# A nanobody against a Chlamydiota nicotinamidase

How does a small protein grip a surface that mixes aromatic rings, exposed backbone and charges of both signs? Covering the rings sheds water favorably, but polar groups covered along with them need new partners. Our target, a nicotinamidase from Chlamydiota, poses this problem to a nanobody. Every structure here is computed, and every statement about binding comes from prediction rather than measurement.

Target sequence: MKALLIVDMENDFMPTGRLGVAGADEIIPIINHLSEQFSIVLACLDFHPKNHVSFASNHPGRKIGDVIEIGGIKQILWPEHCIENAYGSEIVKGLRKEKIAAYFYKGWDPEIDSYSAFFDNARKKDTGLQKYLRSKGITEIYLAGIATEYCVLYSALDAIELGFSAFVIEDACRAINLHPDDEKKALASMKEKGVIITNSLQVEQSL

Starting nanobody: EVQLVESGGGVVQPGGSLRLSCVASRIDFDTYMMAWYRQTPGNQRDWLATIIGDDYLSYADSVKGRFTVSRDNAKNTVYLQMNSLRPEDTALYYCRDLPLNYWGQGTLVTVSS

In silico complex, binder last:
Amino acid sequence: MKALLIVDMENDFMPTGRLGVAGADEIIPIINHLSEQFSIVLACLDFHPKNHVSFASNHPGRKIGDVIEIGGIKQILWPEHCIENAYGSEIVKGLRKEKIAAYFYKGWDPEIDSYSAFFDNARKKDTGLQKYLRSKGITEIYLAGIATEYCVLYSALDAIELGFSAFVIEDACRAINLHPDDEKKALASMKEKGVIITNSLQVEQSL
Amino acid sequence: EVQLVESGGGVVQPGGSLRLSCVASRIDFDTYMMAWYRQTPGNQRDWLATIIGDDYLSYADSVKGRFTVSRDNAKNTVYLQMNSLRPEDTALYYCRDLPLNYWGQGTLVTVSS
Repeated sequence: MKALLIVDMENDFMPTGRLGVAGADEIIPIINHLSEQFSIVLACLDFHPKNHVSFASNHPGRKIGDVIEIGGIKQILWPEHCIENAYGSEIVKGLRKEKIAAYFYKGWDPEIDSYSAFFDNARKKDTGLQKYLRSKGITEIYLAGIATEYCVLYSALDAIELGFSAFVIEDACRAINLHPDDEKKALASMKEKGVIITNSLQVEQSL
Repeated sequence: EVQLVESGGGVVQPGGSLRLSCVASRIDFDTYMMAWYRQTPGNQRDWLATIIGDDYLSYADSVKGRFTVSRDNAKNTVYLQMNSLRPEDTALYYCRDLPLNYWGQGTLVTVSS
């Protein structure tokens, strides 16, 4: 059985948001069209307390883009974004929500960031996504959303590690590209690990 | 499916206390992320508190220090303990399962002399 996982289509990731991603608004109609083709549609959302460790504003003397180490794990410092129970963490208005069967919230532990839809970055806590997928007999996961080289990448790689088939719908994803080649390297890494890189037209033809 | 039933509402004097209960009918989904909201007439629902598992608690500033959210896993129940109640706490109180985005029908709290 196949599911669409919509990754982090939140207000703060739209181009005018607090962690705005270029072209993020362009994938909304693509994702809406994809959602009509899947019997099971899921979403994951960043959901951060204001004191979250990933926010540069919580580290005196540090700035956005700095990299620090937390418990042996590299942490990029981000703008404040996707604050729990606030507008920035709400799913974008233009996204059709009626088919979304469940929402998987990540990044609520103030001490650790969570890029993957499955686990926090220390792999100590899960979101419940794996249990949900198995309970529904889902074996194939199609990923769309933001950002290609972060939450999409980490989610796709975790899906493979957990024994799912993972498909990343490239034209329905957008990248931050802190460095110019970040998205390209992420896609190559995904292919190397067995993730299938596809596009929305190919998905429509294969369903 | 998850069914949520709130109870424990009623009429109380200013400065009084109430404990609201929210019973979830199914726990075999990963639904231990629960939140409390309230709504006054003509307004949107206001977030009050979130509980994730046994250890993560978050509160809106308007209720911090007066309201406490807790869980009894044996009874599949989440509670909202409301102390030092004020007339402005008068509202319809809802619990919400965050992953499934499911709401209960609400329980009315009236704070008046």

Numbering is sequential along each chain, not by an antibody scheme. Replaced residues always belong to the binder, and the residues they contact to the target. Each variant is built on and compared with the working design, the best so far.

## Ile52→Val + Ser58→Gln + Leu100→Ile

In the binder's CDR2, Ile52 rests against the target's Trp108 and Ser58 hydrogen-bonds to Glu84, while Leu100 in CDR3 grazes Ala101 and Ala102. The variant brings a large predicted loss. It has no reliable modelled pose, so contacts cannot identify the cause.

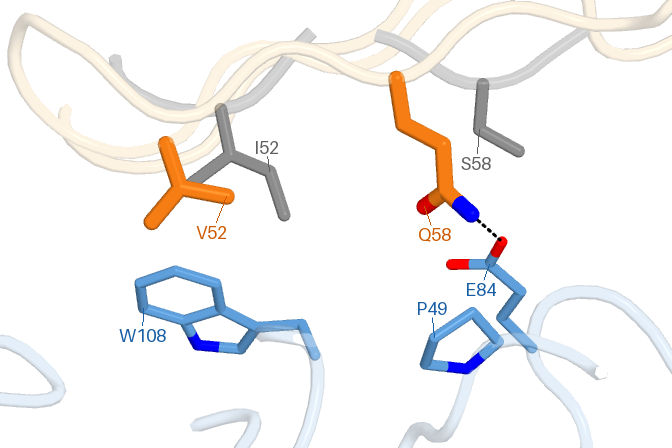
Ser58→Gln and Ile52→Val with Pro49, Glu84 and Trp108, showing old side chains in gray, new ones in orange and target residues in blue. These views use one predicted model apiece and draw its polar contacts as dashes; some don't hold up in repeat predictions, and the text doesn't count them.

## Asp30→Thr + Thr50→Val

Asp30 in CDR1 has no stable partner, and Thr50 in CDR2 brushes Asn85. A weaker binder is expected. Val50 skims Glu84 and Asn85, and the binder's Met33 reaches Phe47. Losing a hydroxyl beside polar residues may hurt, though Thr30 could also be responsible.

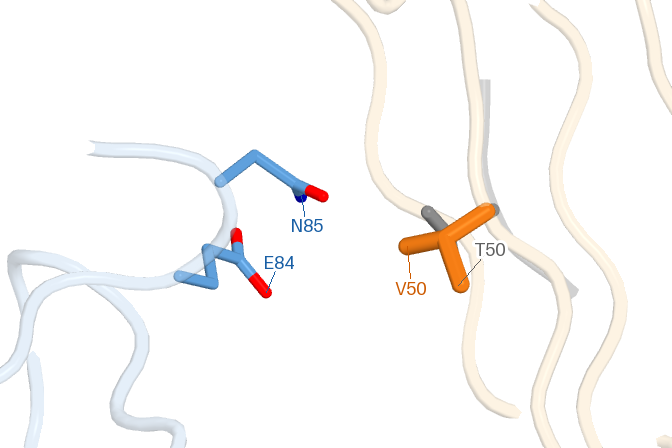
Thr50→Val with the target's Glu84 and Asn85.

## Asp28→Arg + Arg96→Ile + Leu100→Gln

Asp28 in CDR1 makes no lasting contact. In CDR3, Arg96 lightly touches Tyr105, and Leu100 the two alanines. The predicted loss is large. No dependable pose emerges to explain it.

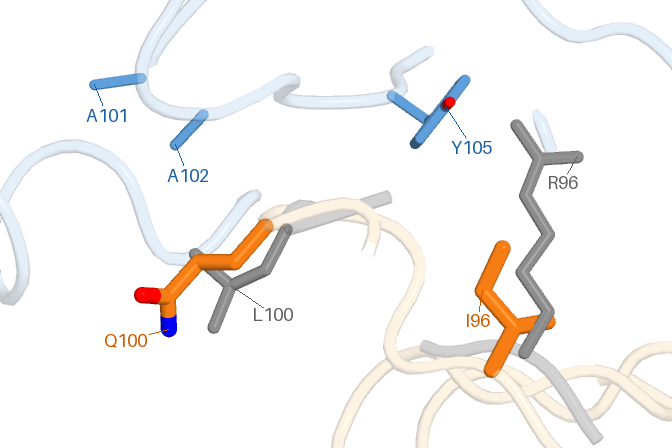
Leu100→Gln and Arg96→Ile with the target's Ala101, Ala102 and Tyr105.

## Tyr32→Lys + Ser58→Glu

Tyr32 in CDR1 has no consistent partner, whereas Ser58 bonds to Glu84. This variant is expected to bind far more weakly. Its placement is uncertain, but a new carboxylate beside Glu84 would plausibly be repelled.

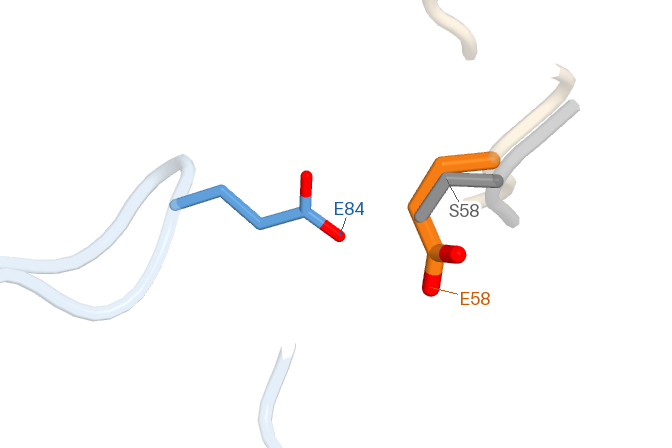
Ser58→Glu with the target's Glu84.

## Asp28→Thr + Tyr56→Asp + Asn101→Phe

Tyr56 in CDR2 hydrogen-bonds to Glu84 and lies against it, Trp108 and Pro110. Asn101 in CDR3 leans on Tyr103, and Asp28 is free. The result is a large predicted loss, with no convincing pose. Trading a well-packed ring for an acid near Glu84 is one possible cause.

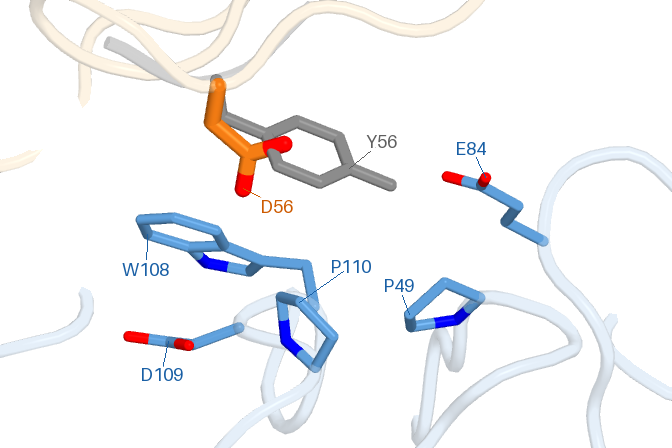
Tyr56→Asp overlaid on the earlier pose, with the target's Glu84, Trp108 and Pro110.

## Tyr56→Asn + Arg96→Asn + Pro99→Arg

Tyr56 spans Glu84, Trp108 and Pro110, Arg96 grazes Tyr105, and Pro99 in CDR3 pairs backbone to backbone with Tyr103. A much weaker binder is expected. Arg99 preserves the pairing, but Asn96 loses touch and Asn56 makes only a hydrogen bond to Trp108's backbone. The missing ring probably contributes.

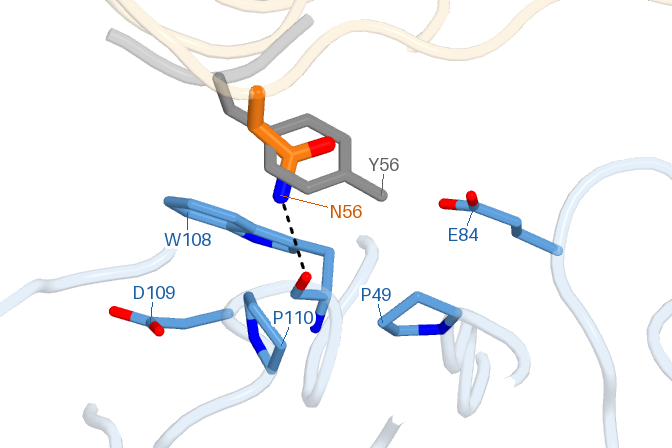
Tyr56→Asn with the target's Glu84, Trp108 and Pro110.

## Thr31→Leu + Pro99→Asn

Thr31 in CDR1 lacks a steady contact, and Pro99 makes its backbone bond with Tyr103. This pair gives a predicted gain and enters the working design. Asn99 keeps that bond and adds a side-chain bond to Tyr103's backbone, a likely benefit because amides suit exposed strand edges. Leu31 remains unengaged, but the binder's Tyr32 now bonds to Asp126's backbone and its Asp55 meets Trp108, so credit is uncertain.

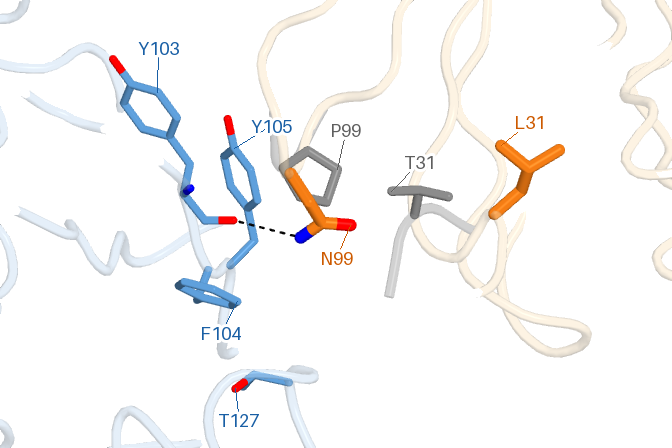
Pro99→Asn and Thr31→Leu with the target's Tyr103, Phe104, Tyr105 and Thr127.

## Ser58→Arg + Leu98→Met

Ser58 bonds to Glu84, and Leu98 in CDR3 sits against Tyr105. The variant is expected to be a stronger binder, and both replacements are kept. Arg58 forms a salt bridge with Glu84, while flexible Met98 reaches Phe47 as well as Tyr105. Complementary charge and broader packing may both help. Elsewhere, the binder's Asp30 meets Lys131 and its Tyr32 meets Thr127, while its Tyr56 leaves Glu84 and its Asp55 leaves Trp108.

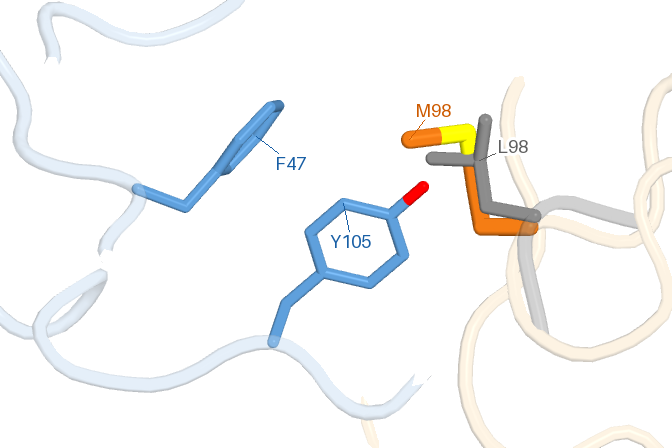
Leu98→Met with the target's Phe47 and Tyr105.

## Phe29→Leu + Leu100→Thr

Phe29 in CDR1 rests on the helix residue Tyr132, which Leu100 brushes along with Ala101 and Ala102. A predicted loss follows. Leu29 disengages and Thr100 skims only Ala101. Reduced nonpolar coverage may outweigh a new bond from the binder's Met98 backbone to Tyr105.

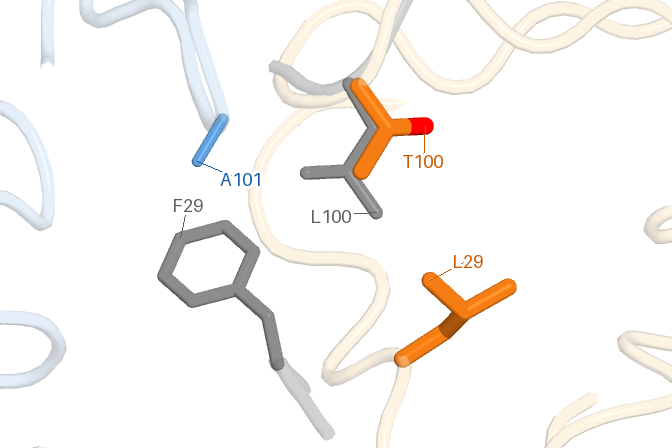
Phe29→Leu and Leu100→Thr with the target's Ala101, the old binder overlaid on the new pose.

## Phe29→Trp + Tyr32→Lys

Phe29 contacts Tyr132, while Tyr32 hydrogen-bonds to Asp126 and lies along the loop through Gly128. Predicted binding is essentially unchanged, and the working design stays. Trp29 finds no steady partner and Lys32 only grazes the loop, suggesting that neither original ring is indispensable.

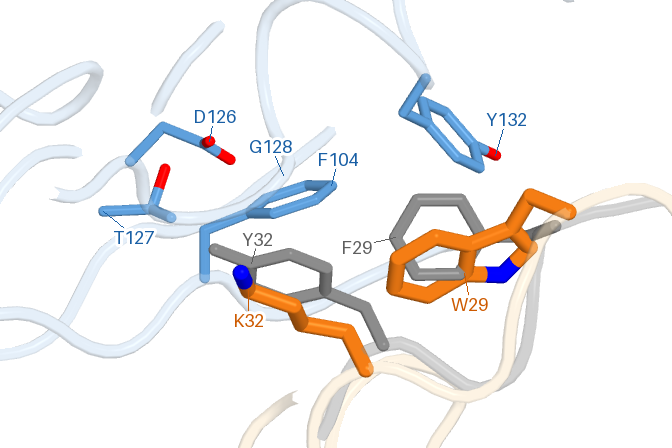
Tyr32→Lys and Phe29→Trp with the target's Asp126, Thr127, Gly128 and Tyr132.

## Tyr32→Leu + Arg58→Lys

Tyr32 lines the Asp126 loop, and Arg58 pairs with Glu84. This combination is expected to bind more weakly. Leu32 retains only Thr127, while Lys58 keeps the salt bridge. Since the previous variant tolerates losing Tyr32's bonds, arginine may offer something beyond charge, or leucine may suit this polar loop poorly.

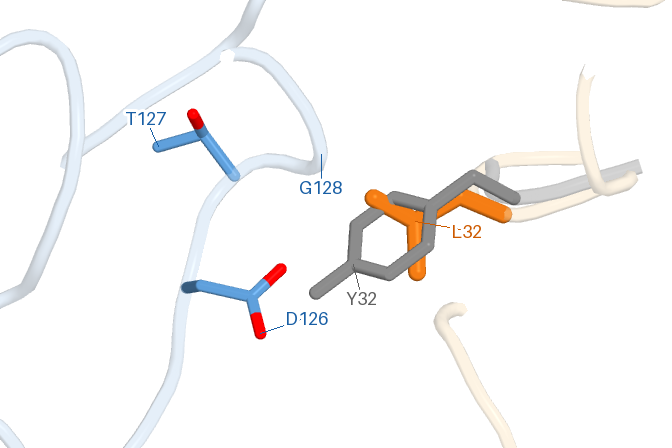
Tyr32→Leu with the target's Asp126, Thr127 and Gly128.

## Tyr56→Trp + Met98→Tyr

Tyr56 now bonds to Trp108's backbone and contacts Trp108 and Asp109, while Met98 covers Phe47 and Tyr105. There is no clear predicted change, so neither replacement is kept. Both new rings preserve the packing. Tyr98 gains a bond to Asn85, but Trp56 lacks the backbone bond and the binder's Trp47 leaves Asn85, so the effects may cancel.

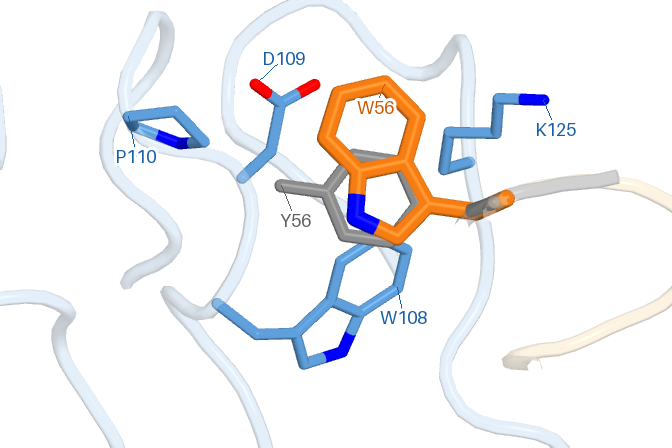
Tyr56→Trp with the target's Trp108, Asp109, Pro110 and Lys125.

## Phe29→Arg + Tyr56→Phe + Asn99→Ser

Phe29 touches Tyr132, and the side chains of Tyr56 and Asn99 bond to the backbone of Trp108 and Tyr103, respectively. Here the outcome is a predicted loss. Arg29 merely brushes Lys131, and although Phe56 packs more widely, both side-chain bonds vanish. Trp56 managed without its bond, which casts some suspicion on Ser99.

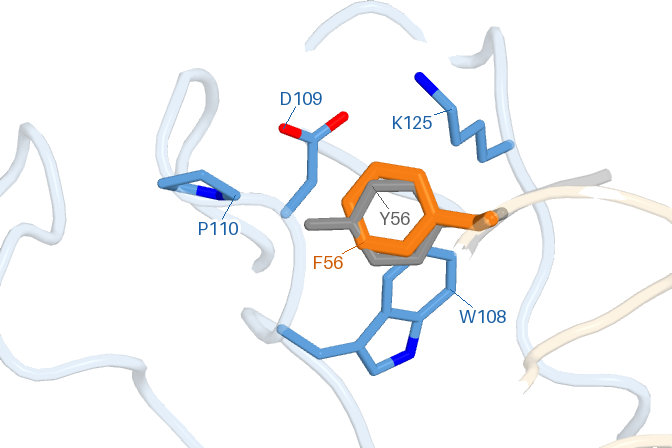
Tyr56→Phe with the target's Trp108, Asp109, Pro110 and Lys125.

## Asp30→Ile + Tyr56→Asp + Leu100→Thr

Asp30 now has a salt bridge to Lys131, Tyr56 sits on Trp108 and Asp109, and Leu100 makes its light contacts. Weaker binding is expected. Ile30 still touches Lys131 but cannot pair with its charge, and Thr100 grazes only Ala101. Asp56 keeps Trp108 and gains a salt bridge to Lys125, apparently too little compensation.

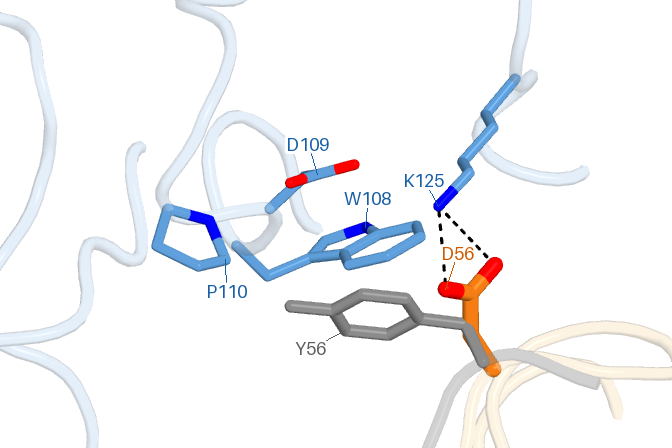
Tyr56→Asp with the target's Trp108, Asp109, Pro110 and Lys125.

## Asp30→Trp + Arg96→Glu + Asn99→Tyr

Asp30 pairs with Lys131, Arg96 skims Tyr105, and Asn99 bonds twice to Tyr103. The predicted loss is large. Trp30 forfeits the salt bridge, Glu96 disengages, and Tyr99 trades its side-chain bond to Tyr103 for contacts with Phe104 and Thr127. All three variants replacing Arg96 fare poorly, hinting at a role its faint contact does not explain.

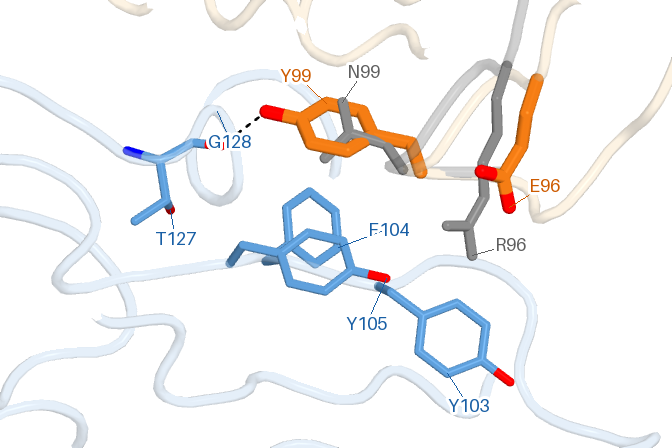
Asn99→Tyr and Arg96→Glu with the target's Tyr103, Phe104, Tyr105 and Thr127.

## Asp28→Ser + Phe29→Arg + Ile52→Val

Asp28 is unengaged, Phe29 meets Tyr132, and Ile52 meets Trp108. Predicted binding holds about level, and the working design stands. Val52 keeps Trp108, Ser28 stays free, and Arg29 approaches the like-charged Lys136. These positions seem fairly tolerant.

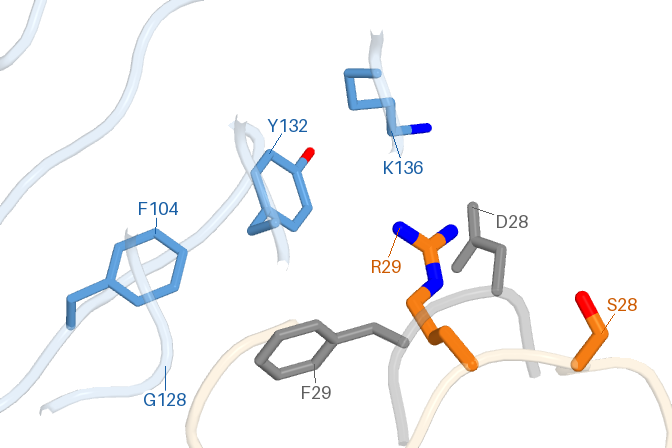
Phe29→Arg and Asp28→Ser with the target's Phe104, Tyr132 and Lys136.

## Ile52→Thr + Gly53→Asn + Asn101→Arg

Ile52 rests on Trp108, neighboring Gly53 has no steady partner, and Asn101 leans on Tyr103. A predicted gain carries all three replacements forward. Thr52 keeps Trp108, and Asn53 brushes Asp126, Gly128 and Lys131. Arg101 lies against Tyr103 and bonds to Tyr105, as suits a long side chain with a polar tip. The pose also shifts: the binder's Leu31 settles on Lys131 and Tyr132 as its Phe29 leaves Tyr132, so no single replacement can claim the gain.

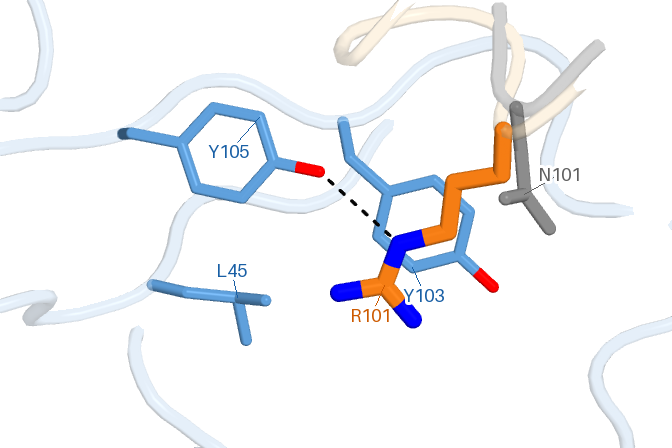
Asn101→Arg with the target's Leu45, Tyr103 and Tyr105.

## The resulting design

The best design combines Thr31→Leu + Ile52→Thr + Gly53→Asn + Ser58→Arg + Leu98→Met + Pro99→Asn + Asn101→Arg. Its interface is modelled with confidence, and it is expected to be a far stronger binder than the starting nanobody.

Final sequence: EVQLVESGGGVVQPGGSLRLSCVASRIDFDLYMMAWYRQTPGNQRDWLATITNDDYLRYADSVKGRFTVSRDNAKNTVYLQMNSLRPEDTALYYCRDMNLRYWGQGTLVTVSS

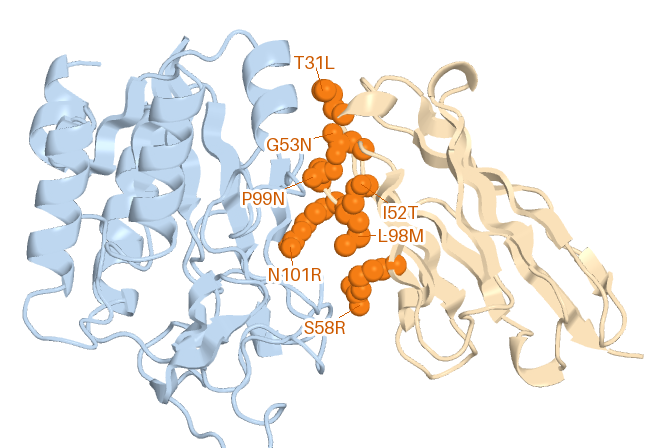
The final complex, with the target pale blue, the binder pale orange and side chains that differ from the start as orange spheres.

## What this target wants

Along the target's Tyr103–Tyr105 strand, the predictions favor packing combined with hydrogen bonds. That means methionine or tyrosine at binder position 98 to cover Phe47 and Tyr105, asparagine at 99 for Tyr103's backbone, and arginine at 101 to reach both tyrosines.

Around the target's Trp108, they favor tyrosine or tryptophan at 56, a modest branched residue at 52, and arginine at 58, which in the final model touches Trp108 and pairs with Glu84. On the target's helix, the binder's Leu31 supplies nonpolar contact, while its Asp28 and Asp30 pair with Lys136 and Lys131.

The predictions disfavor an acid facing Glu84, small polar residues at 56, and replacing the binder's Asp30, Arg96 or Leu100. Because every variant combines replacements, these preferences remain inferences about each position.